# Shaping a nanobody against a Helicobacter pullorum protein

Our target is a protein from Helicobacter pullorum, annotated as containing an adenylyltransferase SoFic-like C-terminal domain. We may be looking at just one domain of it.

Here is the target: MHDDTIALITFYSIKKMLESLSNKDIKEAMNNYSETLKDNTKIYSKDLIDTLFAYPYTKIESLEKTLQITRQTSSKYLKICEELKLLECVNVQKKEILYQCKAF

And here is our starting binder, a nanobody of 119 residues: QVQLVESGGGLVQPGGSLRLSCAASGSIDNLLSVGWYRQAPGEQRESVASMIDDDFITYADSVKGRFTISRDNAKNTVALQMNSLKPEDTAVYYCHAELDDDYGDEDYWGQGTQVTVSS

The site is mostly helical, centred on the target's stretch from Arg71 to Leu84, with loop and strand residues alongside. We number each chain sequentially, without an antibody numbering scheme. Every structure and outcome you will meet is computed, and none is measured.

All changes are made in the binder, and we compare each mutant with the baseline, the best design so far. The first baseline is the starting nanobody, which has no reliable predicted pose on the target.

## 1. Positions 53 and 98

We begin with Asp53 to Thr in CDR2 and Glu98 to Asp in CDR3. Predicted affinity falls. One change removes a negative charge and the other shortens an acidic side chain, but neither design docks convincingly, so contacts cannot tell us why. We keep the starting sequence.

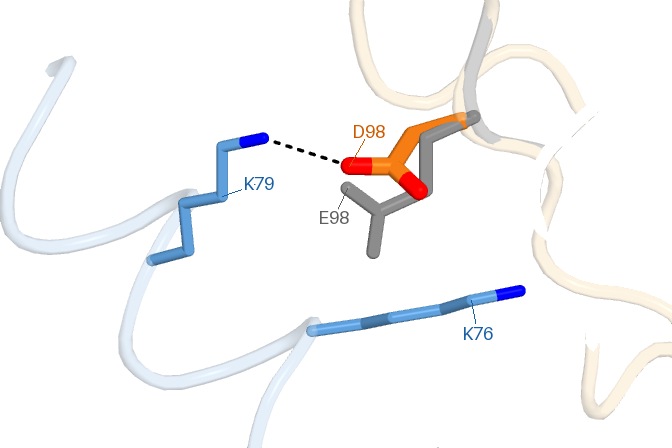
Glu98 to Asp near target Lys76 and Lys79, with the old binder laid onto the new pose, the old side chain gray, the new one orange and target residues blue. Throughout, dashed lines are the polar contacts of just the one model drawn; the text follows the consensus of the predictions, so the two can differ.

## 2. Position 33

Next comes Ser33 to Tyr, in CDR1, and predicted affinity holds about level. An aromatic ring offers far more packing surface than serine, yet the nanobody still finds no dependable pose. The baseline stays.

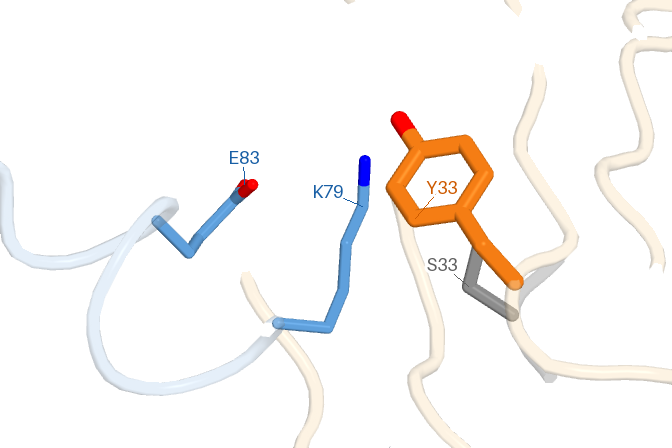
Ser33 to Tyr, with target Lys79 and Glu83.

## 3. Position 56

With Phe56 to Thr in CDR2, predicted affinity falls. We have traded a large hydrophobic ring for a small polar group. Lost packing surface is a plausible cause, though the pose is too uncertain to show it. Phe56 remains.

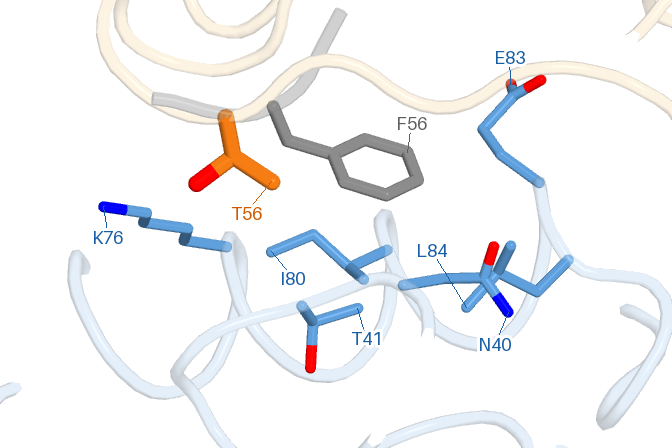
Phe56 to Thr, with target residues including Thr41, Ile80, Glu83 and Leu84.

## 4. Positions 32 and 52

Now take Leu32 to Trp in CDR1 together with Ile52 to Gln in CDR2. The result is a fall in predicted affinity. One aliphatic side chain becomes much bulkier and the other becomes polar. Without a trustworthy pose we cannot divide the blame, and we keep neither.

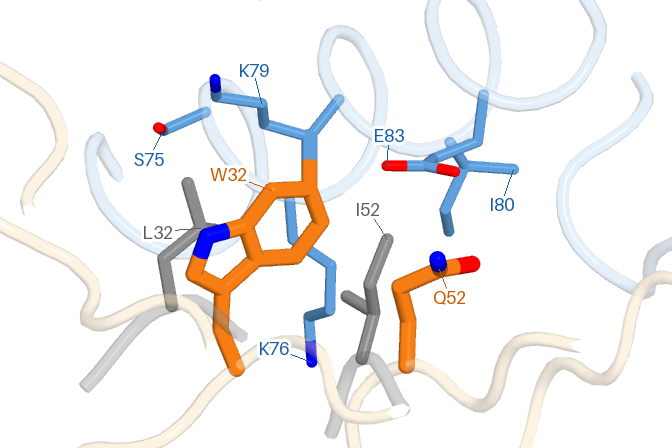
Leu32 to Trp and Ile52 to Gln, with target Ser75, Lys76, Lys79, Ile80 and Glu83.

## 5. Position 98

What about Glu98 to Asp alone? Predicted affinity is essentially unchanged, and the pose is still unresolved. This suggests that the first mutant's loss came from Asp53 to Thr, by itself or through the pairing. We stay with Glu98.

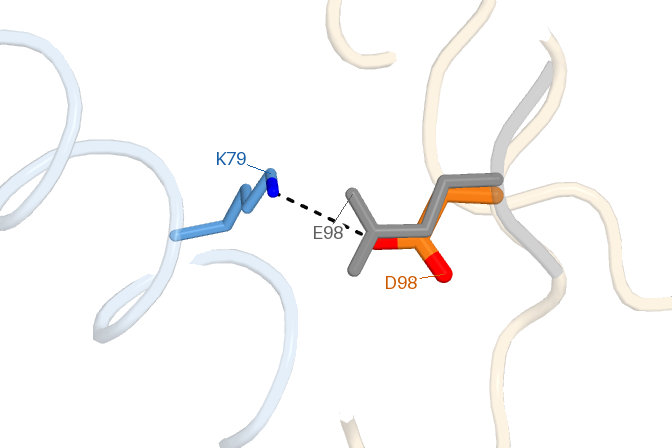
Glu98 to Asp, with target Lys79.

## 6. Positions 29 and 98

Pair Asp29 to Ile in CDR1 with Glu98 to Asp, and predicted affinity hardly moves. Swapping a charge for a hydrophobic group at position 29 does not settle the binder onto the target, so we carry nothing forward.

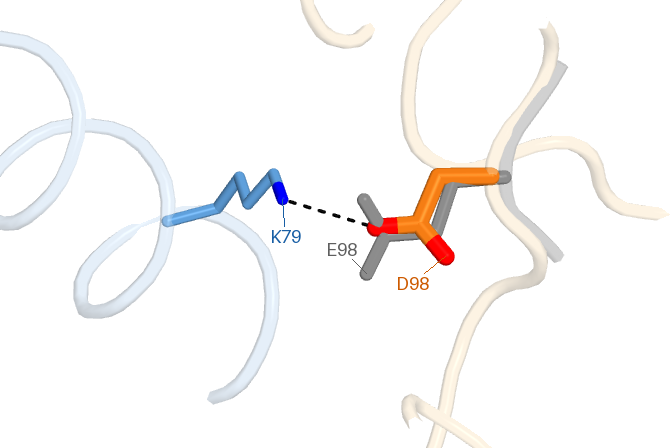
Glu98 to Asp, shown beside target Lys79.

## 7. Positions 103 and 104

In CDR3, Tyr103 to Phe and Gly104 to Arg leave predicted affinity about where it was. The loop loses a hydroxyl and gains a long, positive side chain, but we still have no credible interface to read. The starting design remains the baseline.

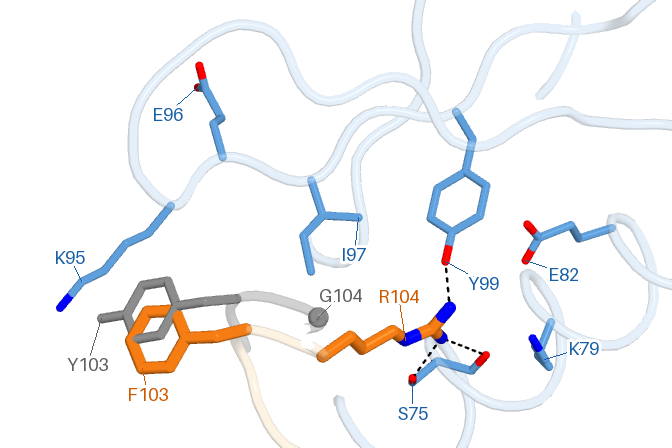
Tyr103 to Phe and Gly104 to Arg, with target residues including Lys79, Glu82, Lys95 and Ile97.

## 8. Positions 30 and 100

This mutant combines Asn30 to Tyr in CDR1 with Asp100 to Ile in CDR3. Predicted affinity rises, and a pose emerges that we can interpret. Tyr30 rests against target Gln72, while Ile100 nestles against target Arg71, Gln72 and Ser75.

Those target residues are polar, but arginine and glutamine have carbon stretches that a ring or an aliphatic group can cover. That may explain the gain, though we cannot credit either change separately here. Both enter the baseline.

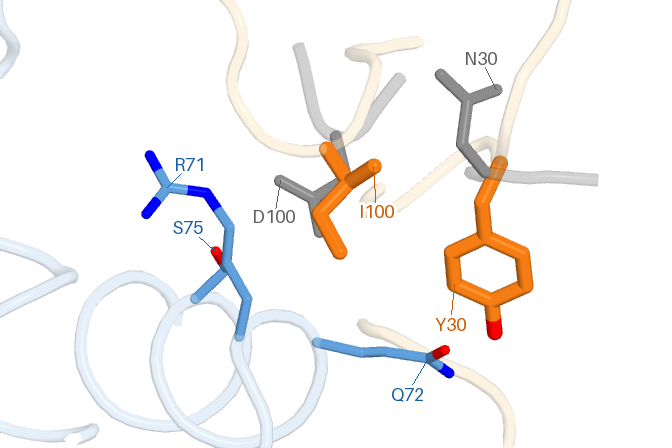
Asn30 to Tyr and Asp100 to Ile, with target Arg71, Gln72 and Ser75.

## 9. Position 55

We try Asp55 to Glu in CDR2, and predicted affinity falls. In the baseline, Asp55 forms a salt bridge with target Lys76, whereas the mutant loses its reliable pose altogether. The charge is the same, so the extra methylene presumably spoils the geometry of the bridge or the loop. We retain Asp55.

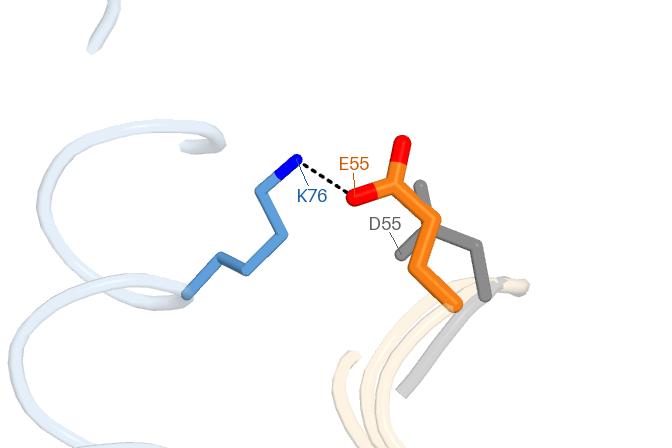
Asp55 to Glu, with target Lys76.

## 10. Position 105

With Asp105 to Leu in CDR3, predicted affinity rises. The aspartate has no lasting contact with the target, but leucine packs against target Ile97, a natural hydrophobic partner.

The rest of the interface adjusts too. Binder Thr58 now meets target Glu83, while target Gln72 loses its hydrogen bond with binder Asp53 and its packing with binder Ile100. The new hydrophobic contact is the likeliest source of the gain, and Leu105 joins the baseline.

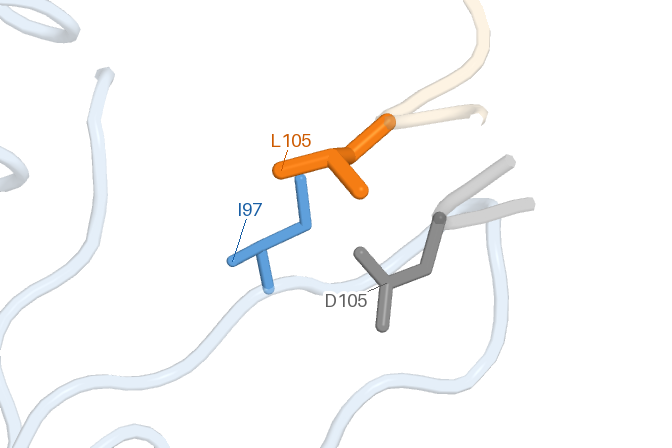
Asp105 to Leu, with target Ile97 and the old binder laid onto the new pose.

## 11. Positions 30 and 100

Here we make Tyr30 to Phe and Ile100 to Thr. Predicted affinity falls. Phe30 still lies against target Gln72. Ile100 touches target Ile60 and Ser75, but the smaller, more polar threonine keeps only Ser75, and binder Thr58 slips off target Glu83. Reduced hydrophobic packing could be responsible, as could the missing tyrosine hydroxyl. We keep neither change.

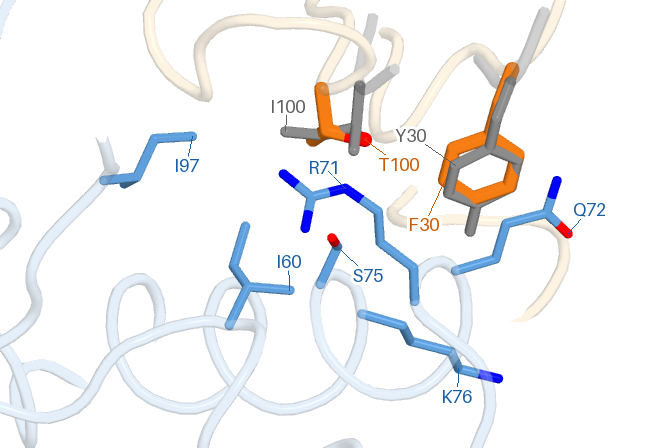
Tyr30 to Phe and Ile100 to Thr, with target residues including Ile60, Gln72 and Ser75.

## 12. Positions 53 and 100

Asp53 to Glu and Ile100 to Phe together make predicted affinity fall. Glu53 preserves both the packing and the salt bridge with target Lys76. Phe100 keeps target Ser75 and exchanges Ile60 for Arg71.

Binder Ser50 gains a hydrogen bond to target Glu83, but binder Asp101 loses its backbone hydrogen bond to target Arg71. The ring may fit awkwardly, although we cannot rule out the longer acid. The baseline stands.

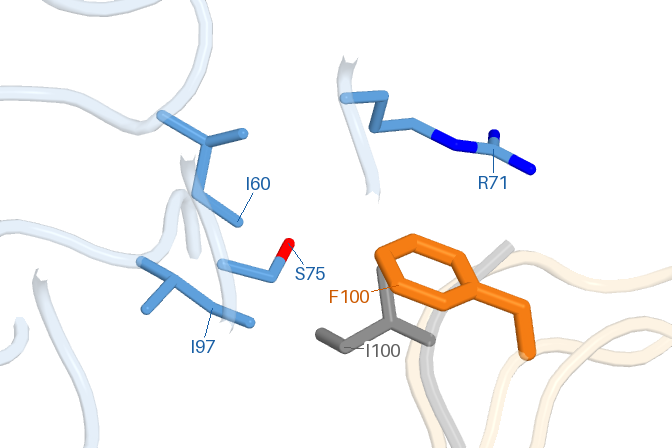
Ile100 to Phe, with target Ile60, Arg71, Ser75 and Ile97.

## 13. Positions 98 and 103

Combining Glu98 to Asp with Tyr103 to Asn makes little difference to predicted affinity. Either acid at position 98 forms a salt bridge with target Lys79. Tyr103 only grazes target Lys94 and Lys95, so asparagine, which makes no stable contact, seems to give up little.

Again the Ser50 hydrogen bond appears and the Asp101 one disappears, while binder Ile100 reaches target Arg71. Since that same exchange accompanies a neutral result here, it is unlikely to explain the previous loss alone. We keep the baseline.

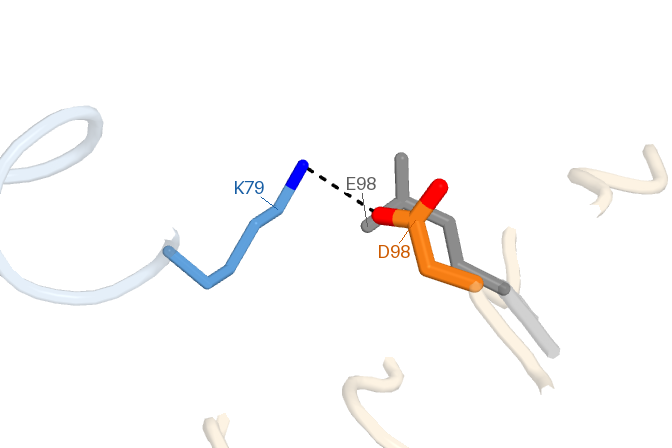
Glu98 to Asp, with target Lys79 drawn.

## 14. Position 30

Now we restore a starting residue with Tyr30 to Asn. Predicted affinity falls. Where the ring packs against target Gln72, asparagine merely brushes it. Binder Leu31 gains a backbone hydrogen bond to Gln72, and Ile100 picks up target Arg71 and Gln72, but binder Phe56 and Thr58 both lose target Glu83.

This single change shows that tyrosine contributes here, perhaps by helping to seat the whole nanobody. Tyr30 stays.

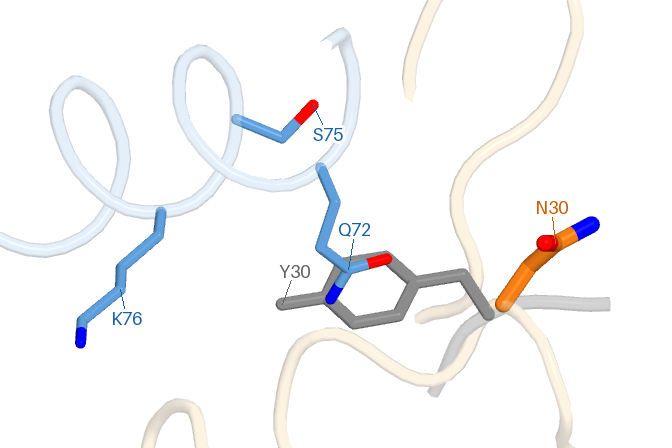
Tyr30 to Asn, with target Gln72, Ser75 and Lys76.

## 15. Positions 30 and 52

For Tyr30 to Trp with Ile52 to Ser, predicted affinity falls sharply, and the pose is no longer credible. In the baseline, Ile52 sits among target Lys76, Lys79, Ile80 and Glu83, and serine probably cannot fill that space. Tryptophan might also be too bulky beside target Gln72. We cannot separate these effects, and both changes are dropped.

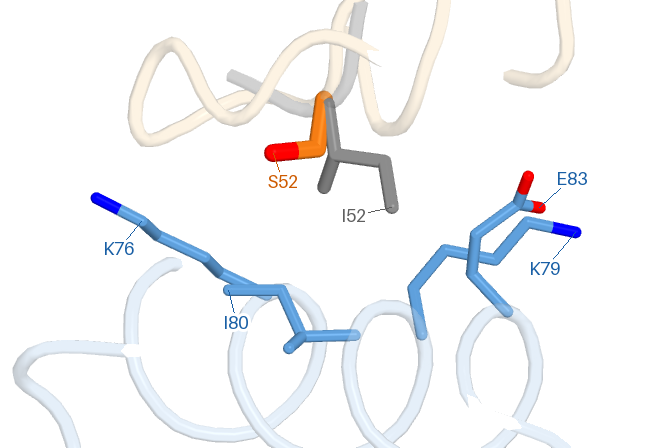
Ile52 to Ser, with target Lys76, Lys79, Ile80 and Glu83 and the mutant laid onto the earlier design's pose.

## 16. Positions 33 and 100

Next we put Ser33 to Tyr alongside Ile100 to Leu, and predicted affinity rises. Serine scarcely reaches target Lys79, while tyrosine packs against it. Leu100 gives up target Ile60, keeps Ser75, and adds Arg71 and Gln72. Binder Thr58 loses its contact with target Glu83.

Recall that Tyr33 alone did nothing for the starting design. It may need an established pose to be useful, or leucine's different branching may supply the gain. We carry both forward.

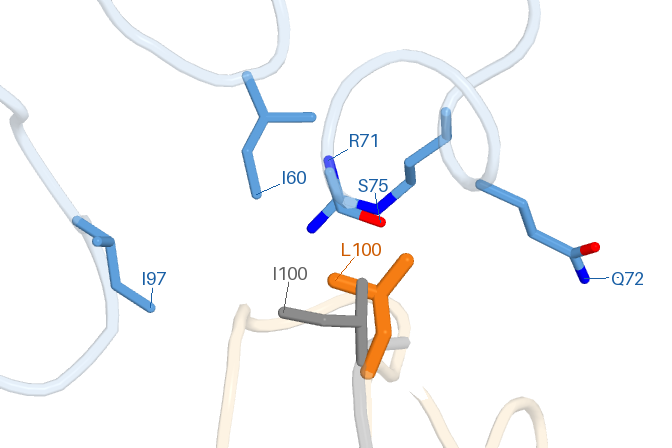
Ile100 to Leu, with target residues including Ile60, Arg71, Gln72 and Ser75.

## 17. Positions 30 and 102

Tyr30 to Leu, with Asp102 to Ser in CDR3, brings a steep fall in predicted affinity. Yet Leu30 still packs against target Gln72, and Ser102 makes a backbone hydrogen bond to target Arg71, which the aspartate barely reaches. These contacts do not explain the loss. The missing ring or the missing negative charge may matter, and we keep the baseline.

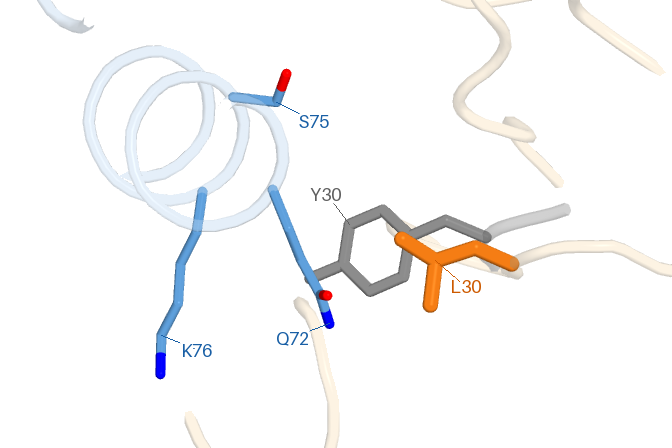
Tyr30 to Leu, with target Gln72, Ser75 and Lys76.

## What this target wants

The best design overall is mutant 16, which carries Asn30 to Tyr, Ser33 to Tyr, Asp100 to Leu and Asp105 to Leu. Its predicted affinity is far above that of the start, and its modelled interface is moderately confident.

Here is its sequence: QVQLVESGGGLVQPGGSLRLSCAASGSIDYLLYVGWYRQAPGEQRESVASMIDDDFITYADSVKGRFTISRDNAKNTVALQMNSLKPEDTAVYYCHAELLDDYGLEDYWGQGTQVTVSS

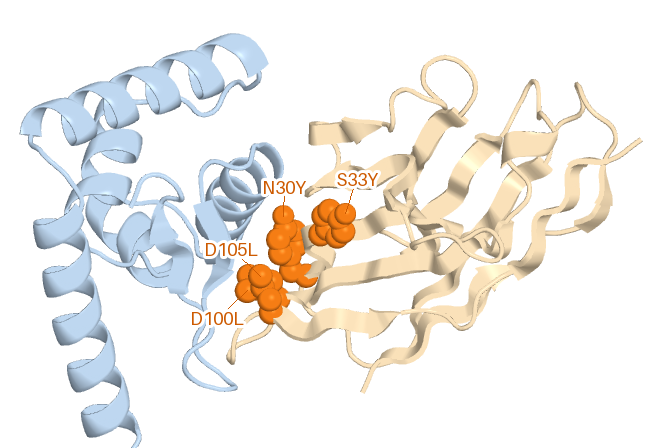
The whole final complex, with the target pale blue, the binder pale orange and the side chains that differ from the start as orange spheres.

The predictions favor hydrophobic and aromatic side chains laid along the target's helical face. At the centre, binder Leu32 covers target Ser75, Lys76 and Lys79, with binder Tyr33 also on Lys79. Binder Ile52 and Phe56 share target Ile80 and Glu83, and Phe56 extends to target Thr41 and Leu84.

Around that centre, they favor tyrosine at binder position 30 against target Gln72, a medium aliphatic residue such as leucine at 100 against target Arg71, Gln72 and Ser75, and leucine at 105 against target Ile97. Positions 30 and 105 have the clearest support, since each is tested alone.

They also favor acids facing the target's lysines: binder Asp53 and Asp55 for Lys76, and either Glu or Asp at 98 for Lys79. Hydrogen bonds from binder Ser50 to target Glu83 and from binder Asp101 to target Arg71 add to the interface, while binder Tyr103, on target Lys95, appears more dispensable.

What should we avoid? The predictions disfavor lengthening Asp55, replacing Phe56 with threonine, and returning position 30 to asparagine. Less certainly, because these changes come in pairs, they disfavor polar residues at 52, threonine or phenylalanine at 100, and other replacements for Tyr30.